Q: The target is a DUF4426 domain-containing protein from Methylophaga sp.

Target sequence: MNKSFLQSVLSIVILMMTFSAQAQALWGETTLGMTPSEVIKMVEGSYLNEEGDTLETGAKELVQLDDLRVIKELYNVKFYFIDDALTQVTLNLIKQRSFPLTLLVFQSLTDALSSKYGKPLSRKIDSIKRIKTADAYWLSDGTIIDLQVKAVDDDPTSLNITYQLHLDPQQKSSTDLENL

Starting minibinder: GKYTFTHGEHTLIAEDGKPFQSILDDDGNPVKIPVAIDDFLELIAKFAEYPLTGEQKEQLAAVRAAAVKLKAERNQ

Structure prediction before any mutation:
């Protein structure tokens, strides 16, 4: 086997490997699949959080950014990883208020996100007995942006914005249905 | 009586001695939520900082007057 031919084949394979990746935007300058180290290098002020939570999906919070200002409010930003690959970013409102007052923040965020991403695909407010929610979501180039407000009884009202990959329902359905 | 103030999809309601916040959902249906009087007064104060029409200013003033009365009755 000719050494020139083998070196040419190896170069073609390496070039094809470097050409194949297109980064899927997630939040800010972060993209799907970044390692914790890449996120820390990309996101000024972020740090490793070895005490981070684990989501029901198995994704583990390994990187956090504190006190990010968005529209007159402060957020803690949590970066979640599966096998050291970034899968989700969640902005969590720090200041806790009642549900009615949190709805003003929800409306301000809805206006801003709509200005950036267009009309939300859904925006719903529900109040059923002890549970109050407000939800809105957008789809932008394969990314779901999900704004959620929830209050249960007298518990502090939570507000968060989640950025994650949108799984194509048709692709997901074909996988789930093959064995029926 | 009933007094209302509307800004965008939000309506503040003072009705029969009770404060509410009403918000339209995607389908245009109002979702009416009871509001504690101190939160209601804070909502009024925040909406007063918005650029409002003359009619909206009159509506907000009427709702505020009703809210102040409700709070005074609670403290007696």
């Amino acid at each position: 086997m000719n050494k020139s031919f083998l070196q040419s084949v190896l170069s073609i394979v390496i070039l094809m490997m470097t050409f194949s990746a297109q980064a899927q935007a997630l939040w800010g300058e972060t993209t799907l699949g970044m390692t914790p180290s890449e996120v820390i290098k990309m996101v000024e002020g972020s740090y490793l959080n070895e005490e981070g939570d684990t989501l029901e999906t198995g994704a583990k919070e390994l990187v956090q950014l504190d006190d990010l200002r968005v529209i007159k409010e402060l957020y803690n930003v949590k970066f979640y990883f599966i096998d050291d690959a970034l899968t989700q970013v969640t902005l969590n409102l720090i200041k806790q208020r009642s549900f009615p007052l949190t709805l003003l923040v929800f409306q301000s965020l809805t206006d801003a996100l709509s200005s950036k991403y267009g009309k939300p695909l859904s925006r719903k407010i529900d109040s059923i007995k002890r549970i109050k929610t407000a939800d809105a979501y957008w789809l932008s180039d394969g990314t779901i942006i999900d704004l959620q407000v929830k209050a249960v009884d007298d518990d502090p009202t939570s507000l968060n914005i989640t950025y994650q990959l949108h799984l194509d329902p048709q692709q997901k359905s074909s996988t789930d249905l093959e064995n029926l | 009586g009933k007094y209302t103030f509307t800004h965008g999809e939000h309506t503040l309601i003072a009705e029969d001695g009770k404060p509410f916040q009403s918000i339209l959902d995607d389908d245009g249906n109002p979702v009416k939520i009871p509001v504690a009087i101190d939160d209601f007064l804070e909502l009024i104060a925040k909406f007063a900082e918005y650029p409002l029409t003359g009619e909206q200013k009159e509506q907000l003033a009427a709702v505020r007057a009703a809210a102040v009365k409700l709070k005074a009755e609670r403290n007696q």

A: All structures and binding outcomes here are computed predictions, and none comes from an experiment.

Q: The first variant is P34E+Q56N+V63A. Binder residues P34, in a strand, and Q56 and V63, in the second helix, make no lasting contact with the target. What happens?

A: Predicted binding is weaker, so the starting design stays. The new residues also have no lasting contact, leaving the loss unexplained by the interface.

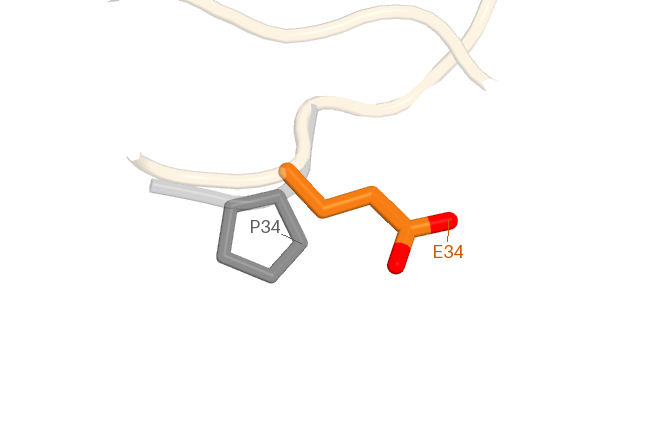
P34E has no target residue near enough to draw; close-ups show old side chains in gray, new ones in orange and target residues in blue. In every panel, a dashed line is a polar contact in that particular model; the text goes by what most predictions agree on, which may be fewer bonds.

Q: What about I23T+D26L+L43A? The binder's strand residue I23 rests on target L103 and I125, loop residue D26 hydrogen-bonds to the backbone of target R123, and L43, in the first helix, covers target P100, L101 and L104.

A: It is a large predicted loss, with no reliable placement on the target. Shrinking I23 and L43 probably leaves a hydrophobic surface poorly covered, and leucine at 26 has no polar side chain to offer R123.

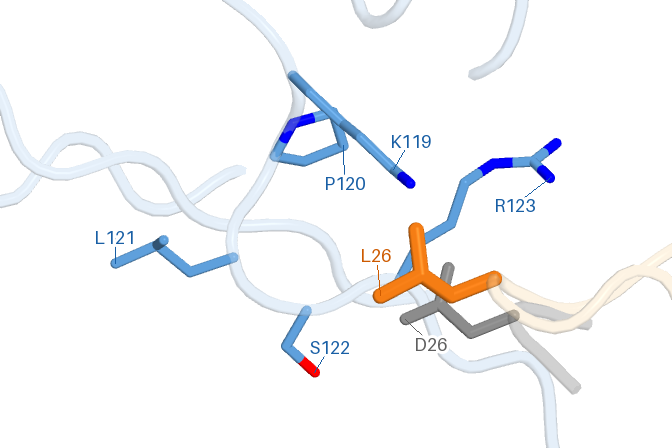
D26L with target residues K119 to R123.

Q: Next is E9R+H10F+E49K. The binder's E9, in a loop, grazes target Q107 and R123, H10, in a strand, lies against target L103, and helical E49 has no steady partner.

A: This variant is superior by the score and becomes the best design so far. F10 reaches target L103, L104 and Q107, while R9 lies against target R123 despite their like charges, and K49 stays free. Binder D26 gains a salt bridge to R123, and I23 loses L103. Phenylalanine plausibly suits the leucines better than histidine does, but the credit belongs to the whole set, which is carried forward.

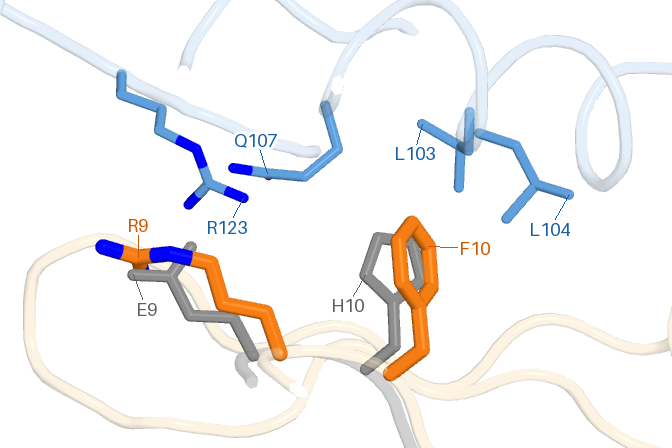
H10F and E9R with target L103, L104, Q107 and R123.

Q: How does Q21D+I23M+V31Y+F47L fare? Binder Q21, in a strand, touches target P100 and hydrogen-bonds to its backbone. I23 and fellow strand residue V31 meet target I125, and helical F47 meets target L104.

A: Predicted binding is much weaker, and the pose is uncertain. Aspartate is shorter than glutamine and cannot ordinarily donate a hydrogen bond to a backbone carbonyl. The other changes reshape the hydrophobic face, so any could contribute.

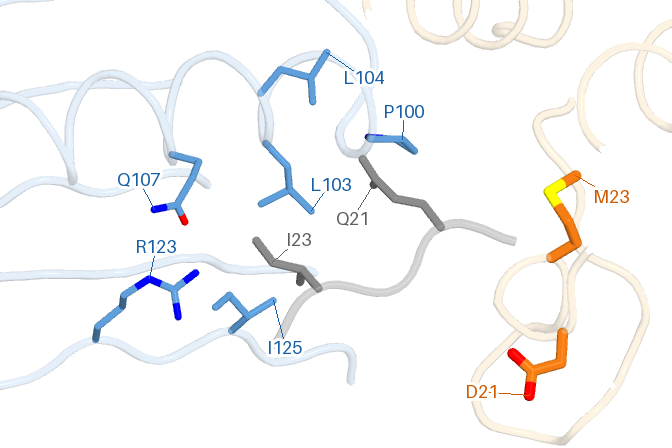
I23M and Q21D, overlaid on the earlier design's pose, with target P100, L103 and I125.

Q: And D26H+V35S+E42D+L43Q? Binder D26 pairs with target R123, loop residue V35 touches target P100, helical E42 lies on target L101, and L43 spans P100, L101 and L104.

A: The variant is far inferior by the score and finds no dependable pose. Glutamine at 43 would bring a polar group to a greasy patch, as would serine at 35, which may be the trouble.

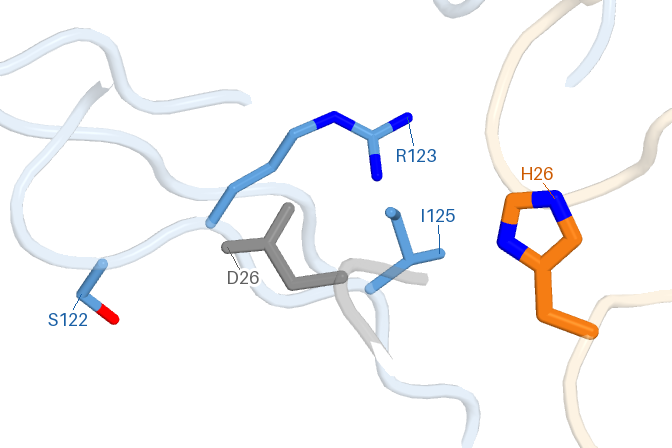
D26H, overlaid on the earlier design's pose, with target S122, R123 and I125.

Q: Consider I23W+I33W+V35L+E42R. The binder's I23 contacts target I125, its strand residue I33 contacts target F99 and K132, and V35 and E42 contact target P100 and L101, respectively.

A: A large predicted loss follows, without a trustworthy complex. Every replacement is bigger, and the tryptophans in particular may crowd a surface that isoleucines fit.

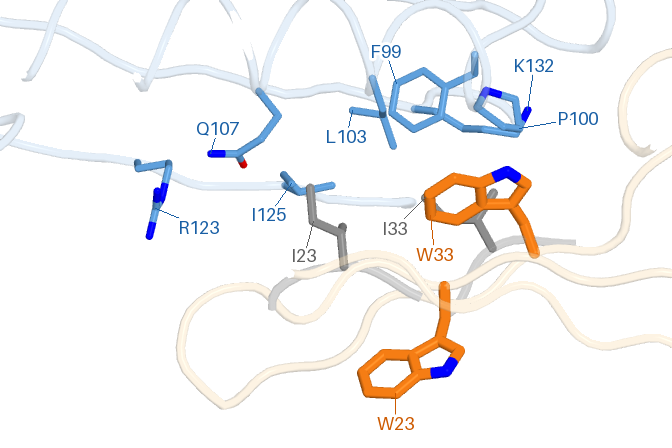
I33W and I23W with target F99, L103, I125 and K132.

Q: What of L24F+I33F+L43E? Binder L24, in a strand, hydrogen-bonds through its backbone to target R123. I33 sits on target F99 and K132, and L43 on the patch around target L101.

A: Binding is predicted to be far weaker, and no clear pose emerges. Phenylalanine at 24 could in principle keep a backbone bond, so likelier causes are a charge buried at 43 or extra bulk at 33.

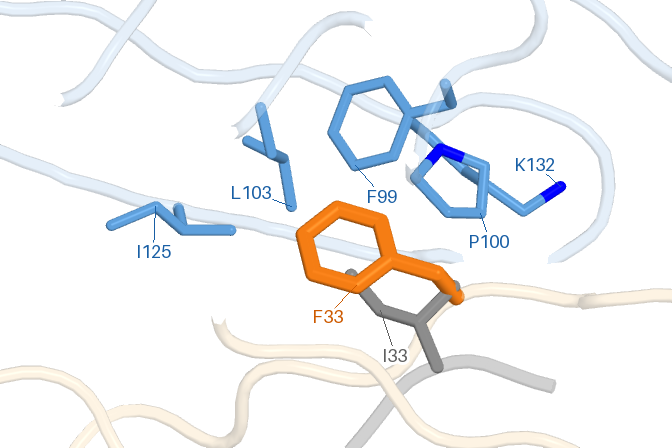
I33F, overlaid on the earlier design's pose, with target F99, I125 and K132.

Q: Take F10M+I23Q+D26S+E42D. Binder F10 covers target L103, L104 and Q107, while I23, D26 and E42 meet target I125, R123 and L101, respectively.

A: By the score it is much inferior, and its placement is unresolved. Losing the ring at 10 and making 23 polar probably erodes the hydrophobic contact, though the shorter residues at 26 and 42 may also matter.

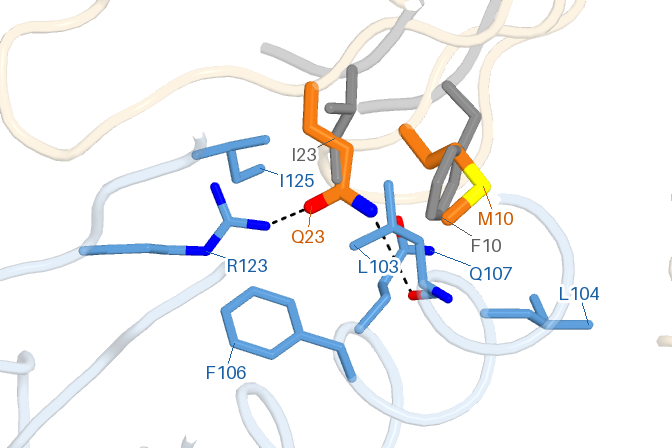
I23Q and F10M with target L103, L104, Q107 and I125.

Q: What does D26V+L43M+F47I do? Binder D26 holds target R123, L43 lies across target P100, L101 and L104, and F47 shares L104.

A: It brings a large predicted loss, with the pose in doubt. Both helix positions stay hydrophobic, which hints that shape matters there, but valine also removes the polar side chain at 26.

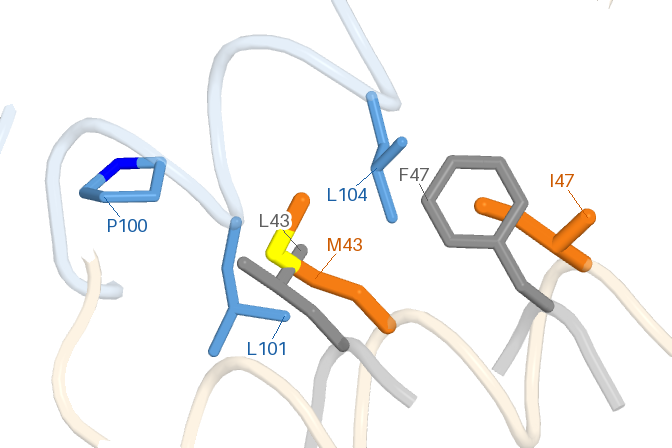
L43M and F47I with target P100, L101 and L104.

Q: Then comes R9G+I23F+D26S+D39S. Binder R9 and D26 both contact target R123, and I23 contacts target I125. D39, in the first helix, hydrogen-bonds to target S98 and touches L101.

A: Predicted binding is much weaker, and the binder shifts. F23 reaches target F99, L103 and I125, and S26 moves to target K124 and D126. G9 has no steady contact, and S39 only brushes its old partners. Binder F10 trades L104 for I125, V31 loses I125, L24 loses its backbone bond, and D25 approaches the like-charged D126. The larger ring at 23 may gain its contacts by displacing the rest of the interface.

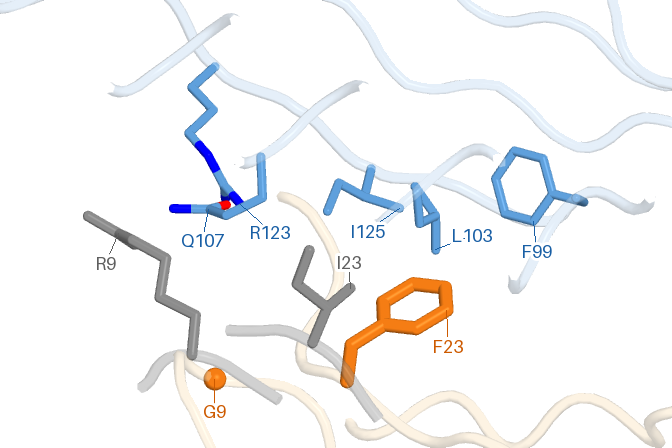
I23F and R9G with target F99, L103, R123 and I125.

Q: How about Q21G+I33L+E42N+F47W? Binder Q21 bonds to target P100, I33 meets target F99 and K132, E42 meets target L101, and F47 meets target L104.

A: This one is far inferior by the score, with no convincing pose. Glycine removes the side chain at P100 and may loosen the strand, while leucine and tryptophan alter hydrophobic shapes. Their effects cannot be separated.

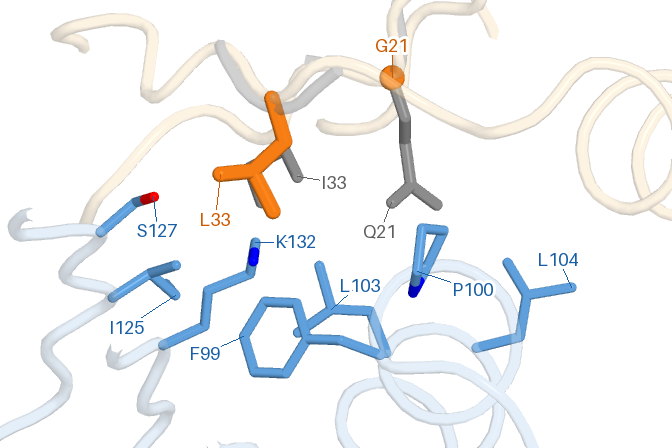
I33L and Q21G, overlaid on the earlier design's pose, with target F99, P100 and K132.

Q: And I23L+D25E+F47L? Binder I23 rests on target I125, strand residue D25 skims target R123 and I125, and F47 rests on target L104.

A: The predicted loss is large. L23 touches target L103, Q107 and I125, L47 keeps L104, and E25 remains marginal. However, binder D26 no longer lies snugly against R123, and I33 loses K132. Even conservative changes seem able to disturb the fit, and branched isoleucine may suit the strand better than leucine.

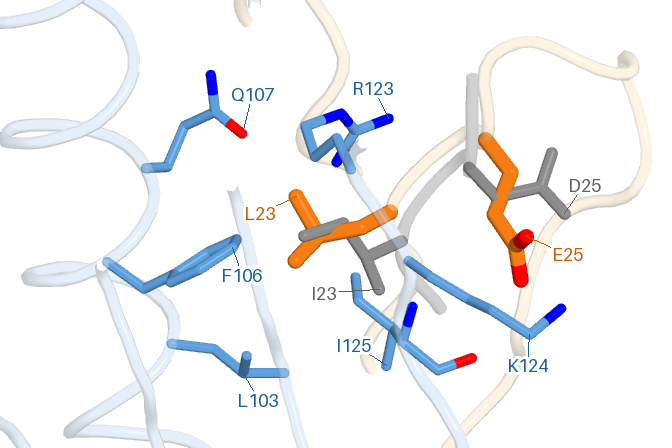
I23L and D25E with target L103, Q107, R123 and I125.

Q: What happens with F10E+Q21M+E42N? Binder F10 lies on target L103, L104 and Q107, Q21 bonds to target P100, and E42 touches target L101.

A: Far weaker binding is predicted. E10 hardly reaches its partners, M21 touches P100 without the hydrogen bond, and N42 keeps L101. Replacing the ring with a charge beside the target's leucines is the most plausible cause.

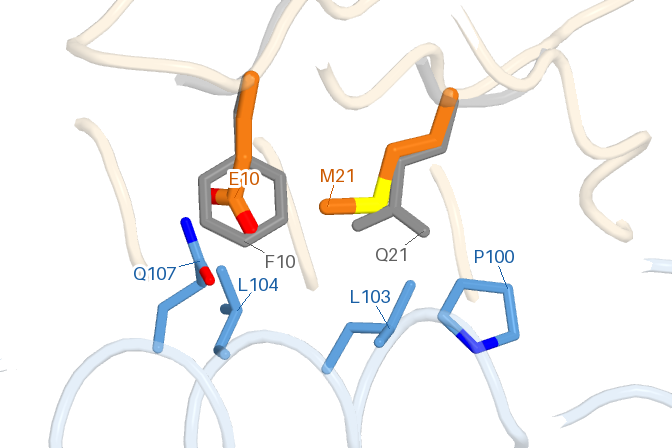
F10E and Q21M with target P100, L103, L104 and Q107.

Q: Next, R9G+D26N+E42R. Binder R9 lies against target R123, D26 forms a salt bridge and a hydrogen bond with it, and E42 lies on target L101.

A: Predicted binding is about the same, so the best design so far stays. N26 hydrogen-bonds to target K119, P120, L121 and R123, always through backbone atoms on at least one side. G9 grazes target Q107, and R42 keeps L101. Binder I23 gains target L103 and F106, D39 gains P100, and I33 loses F99 and K132. The new bonds may offset the lost salt bridge, and position 42 apparently accepts either charge.

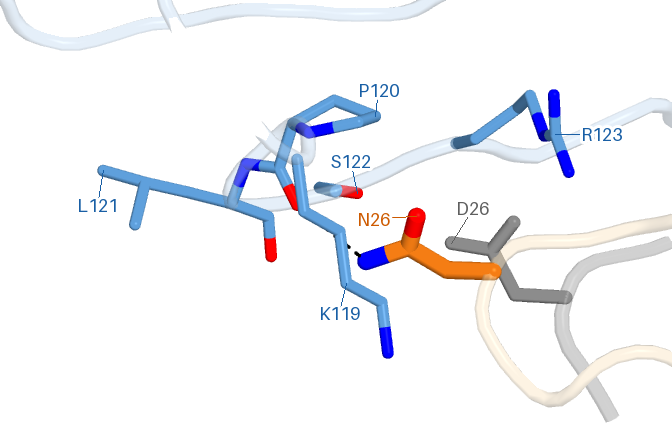
D26N with target residues K119 to R123.

Q: What about F10Y+I23T+V31L+D39V? Binder F10 covers the area around target L103, I23 and V31 share target I125, and D39 bonds to target S98 and touches L101.

A: It is greatly inferior by the score, and the binder has no settled position. Tyrosine and threonine bring hydroxyls toward hydrophobic residues, and valine cannot make the side-chain bond to S98. Either could be responsible, as could the bulkier L31.

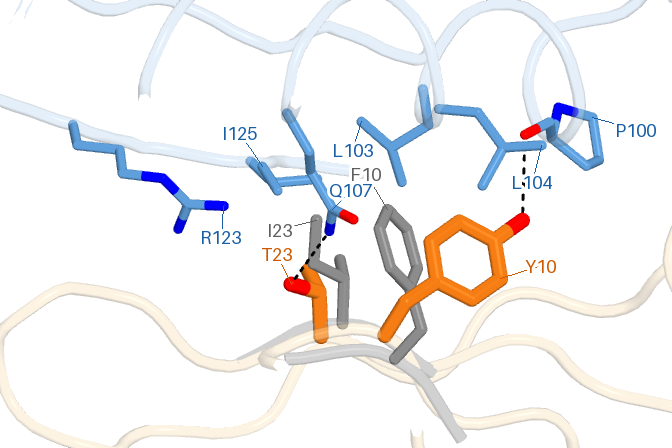
F10Y and I23T with target L103, L104, Q107 and I125.

Q: And D26N+V31L+V35F+D39A? Binder D26 pairs with target R123, V31 touches target I125, V35 touches target P100, and D39 meets target S98 and L101.

A: Here the predicted loss is large and the pose unreliable. D26N was tolerated in an earlier combination, so suspicion falls more on crowding at 31 and 35 or the missing polar group at 39.

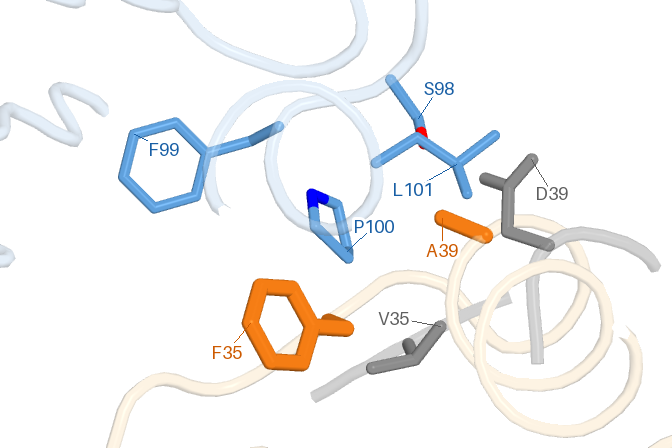
D39A and V35F with target S98, F99, P100 and L101.

Q: How does H7Y+K46E+V63A+A65E fare? Binder K46, in the first helix, touches target L101 and L104. H7, in a strand, and V63 and A65, in the second helix, have no steady target contact.

A: Predicted binding is stronger, and these changes are carried forward into the best design so far. E46 keeps L104 but not L101, and the others remain without steady contact. The contacts do not explain the gain, which might reflect the binder's charge or fold. V63A also appeared in an inferior variant, so its own effect is unclear.

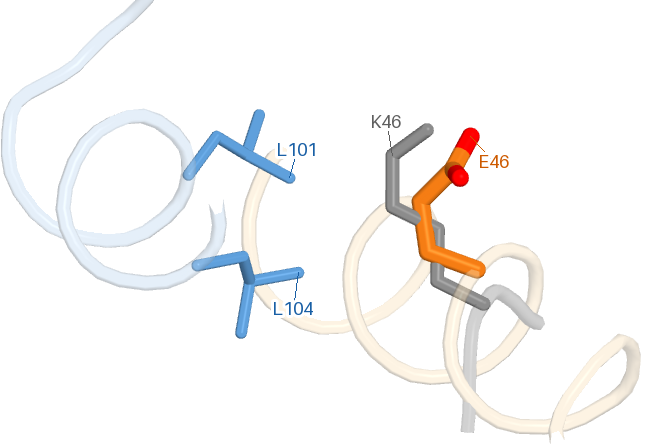
K46E with target L101 and L104.

Q: What of Q21L+S22Q+V35A+K49E? Binder Q21 and V35 both touch target P100, with Q21 bonding to its backbone. Strand residue S22 and helical K49 have no steady partner.

A: The score is essentially unchanged, and the variant is not adopted. L21 touches target P100 and L103, A35 keeps P100, and Q22 and E49 stay free. Binder E42 and E46 gain salt bridges to target R97. These additions may compensate for the lost hydrogen bond at 21.

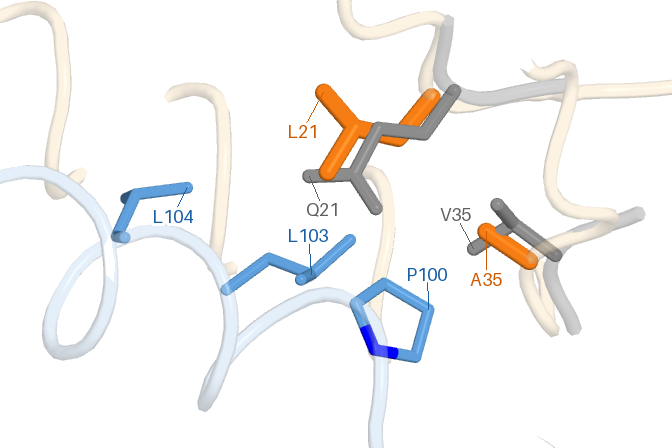
Q21L and V35A with target P100, L103 and L104.

Q: Which design is best overall?

A: The one carrying H7Y+E9R+H10F+K46E+E49K+V63A+A65E. It is far superior to the start by the score, and its interface is predicted with confidence.

Final sequence: GKYTFTYGRFTLIAEDGKPFQSILDDDGNPVKIPVAIDDFLELIAEFAKYPLTGEQKEQLAAAREAAVKLKAERNQ

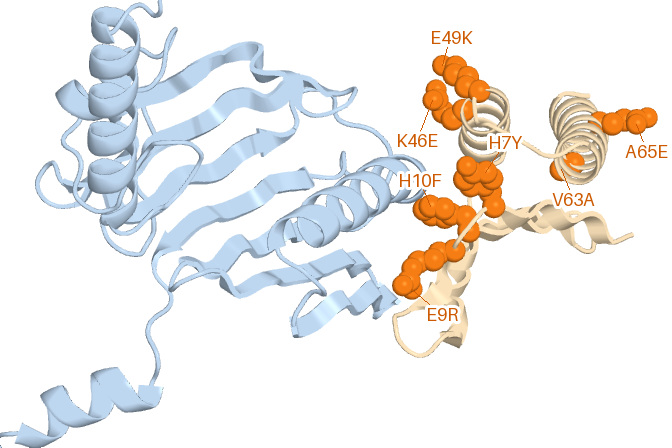
The final complex, with the target in pale blue, the binder in pale orange and side chains that differ from the start as orange spheres.

Q: What does this target want from a binder?

A: The predictions favor closely fitted hydrophobic side chains. Binder F10, L43 and F47 cover the target's helical patch of P100, L101, L103 and L104, while the branched I23, V31 and I33 meet target I125, F99 and K132. Every variant altering any of these is a large predicted loss, although changes always come in groups, so no position is proven essential alone.

Around that core, the predictions favor a backbone bond from binder 24 to target R123, aspartate or possibly asparagine at 26, and aspartate at 39 for target S98. There is more latitude at binder 9, at 21 (glutamine or leucine), at 35 (valine or alanine) and at 42 (glutamate or arginine), and glutamate is accepted at 46. They argue against polar or charged groups in the hydrophobic core, extra bulk at 23, 31, 33 or 35, and changes that add contacts while shifting the pose.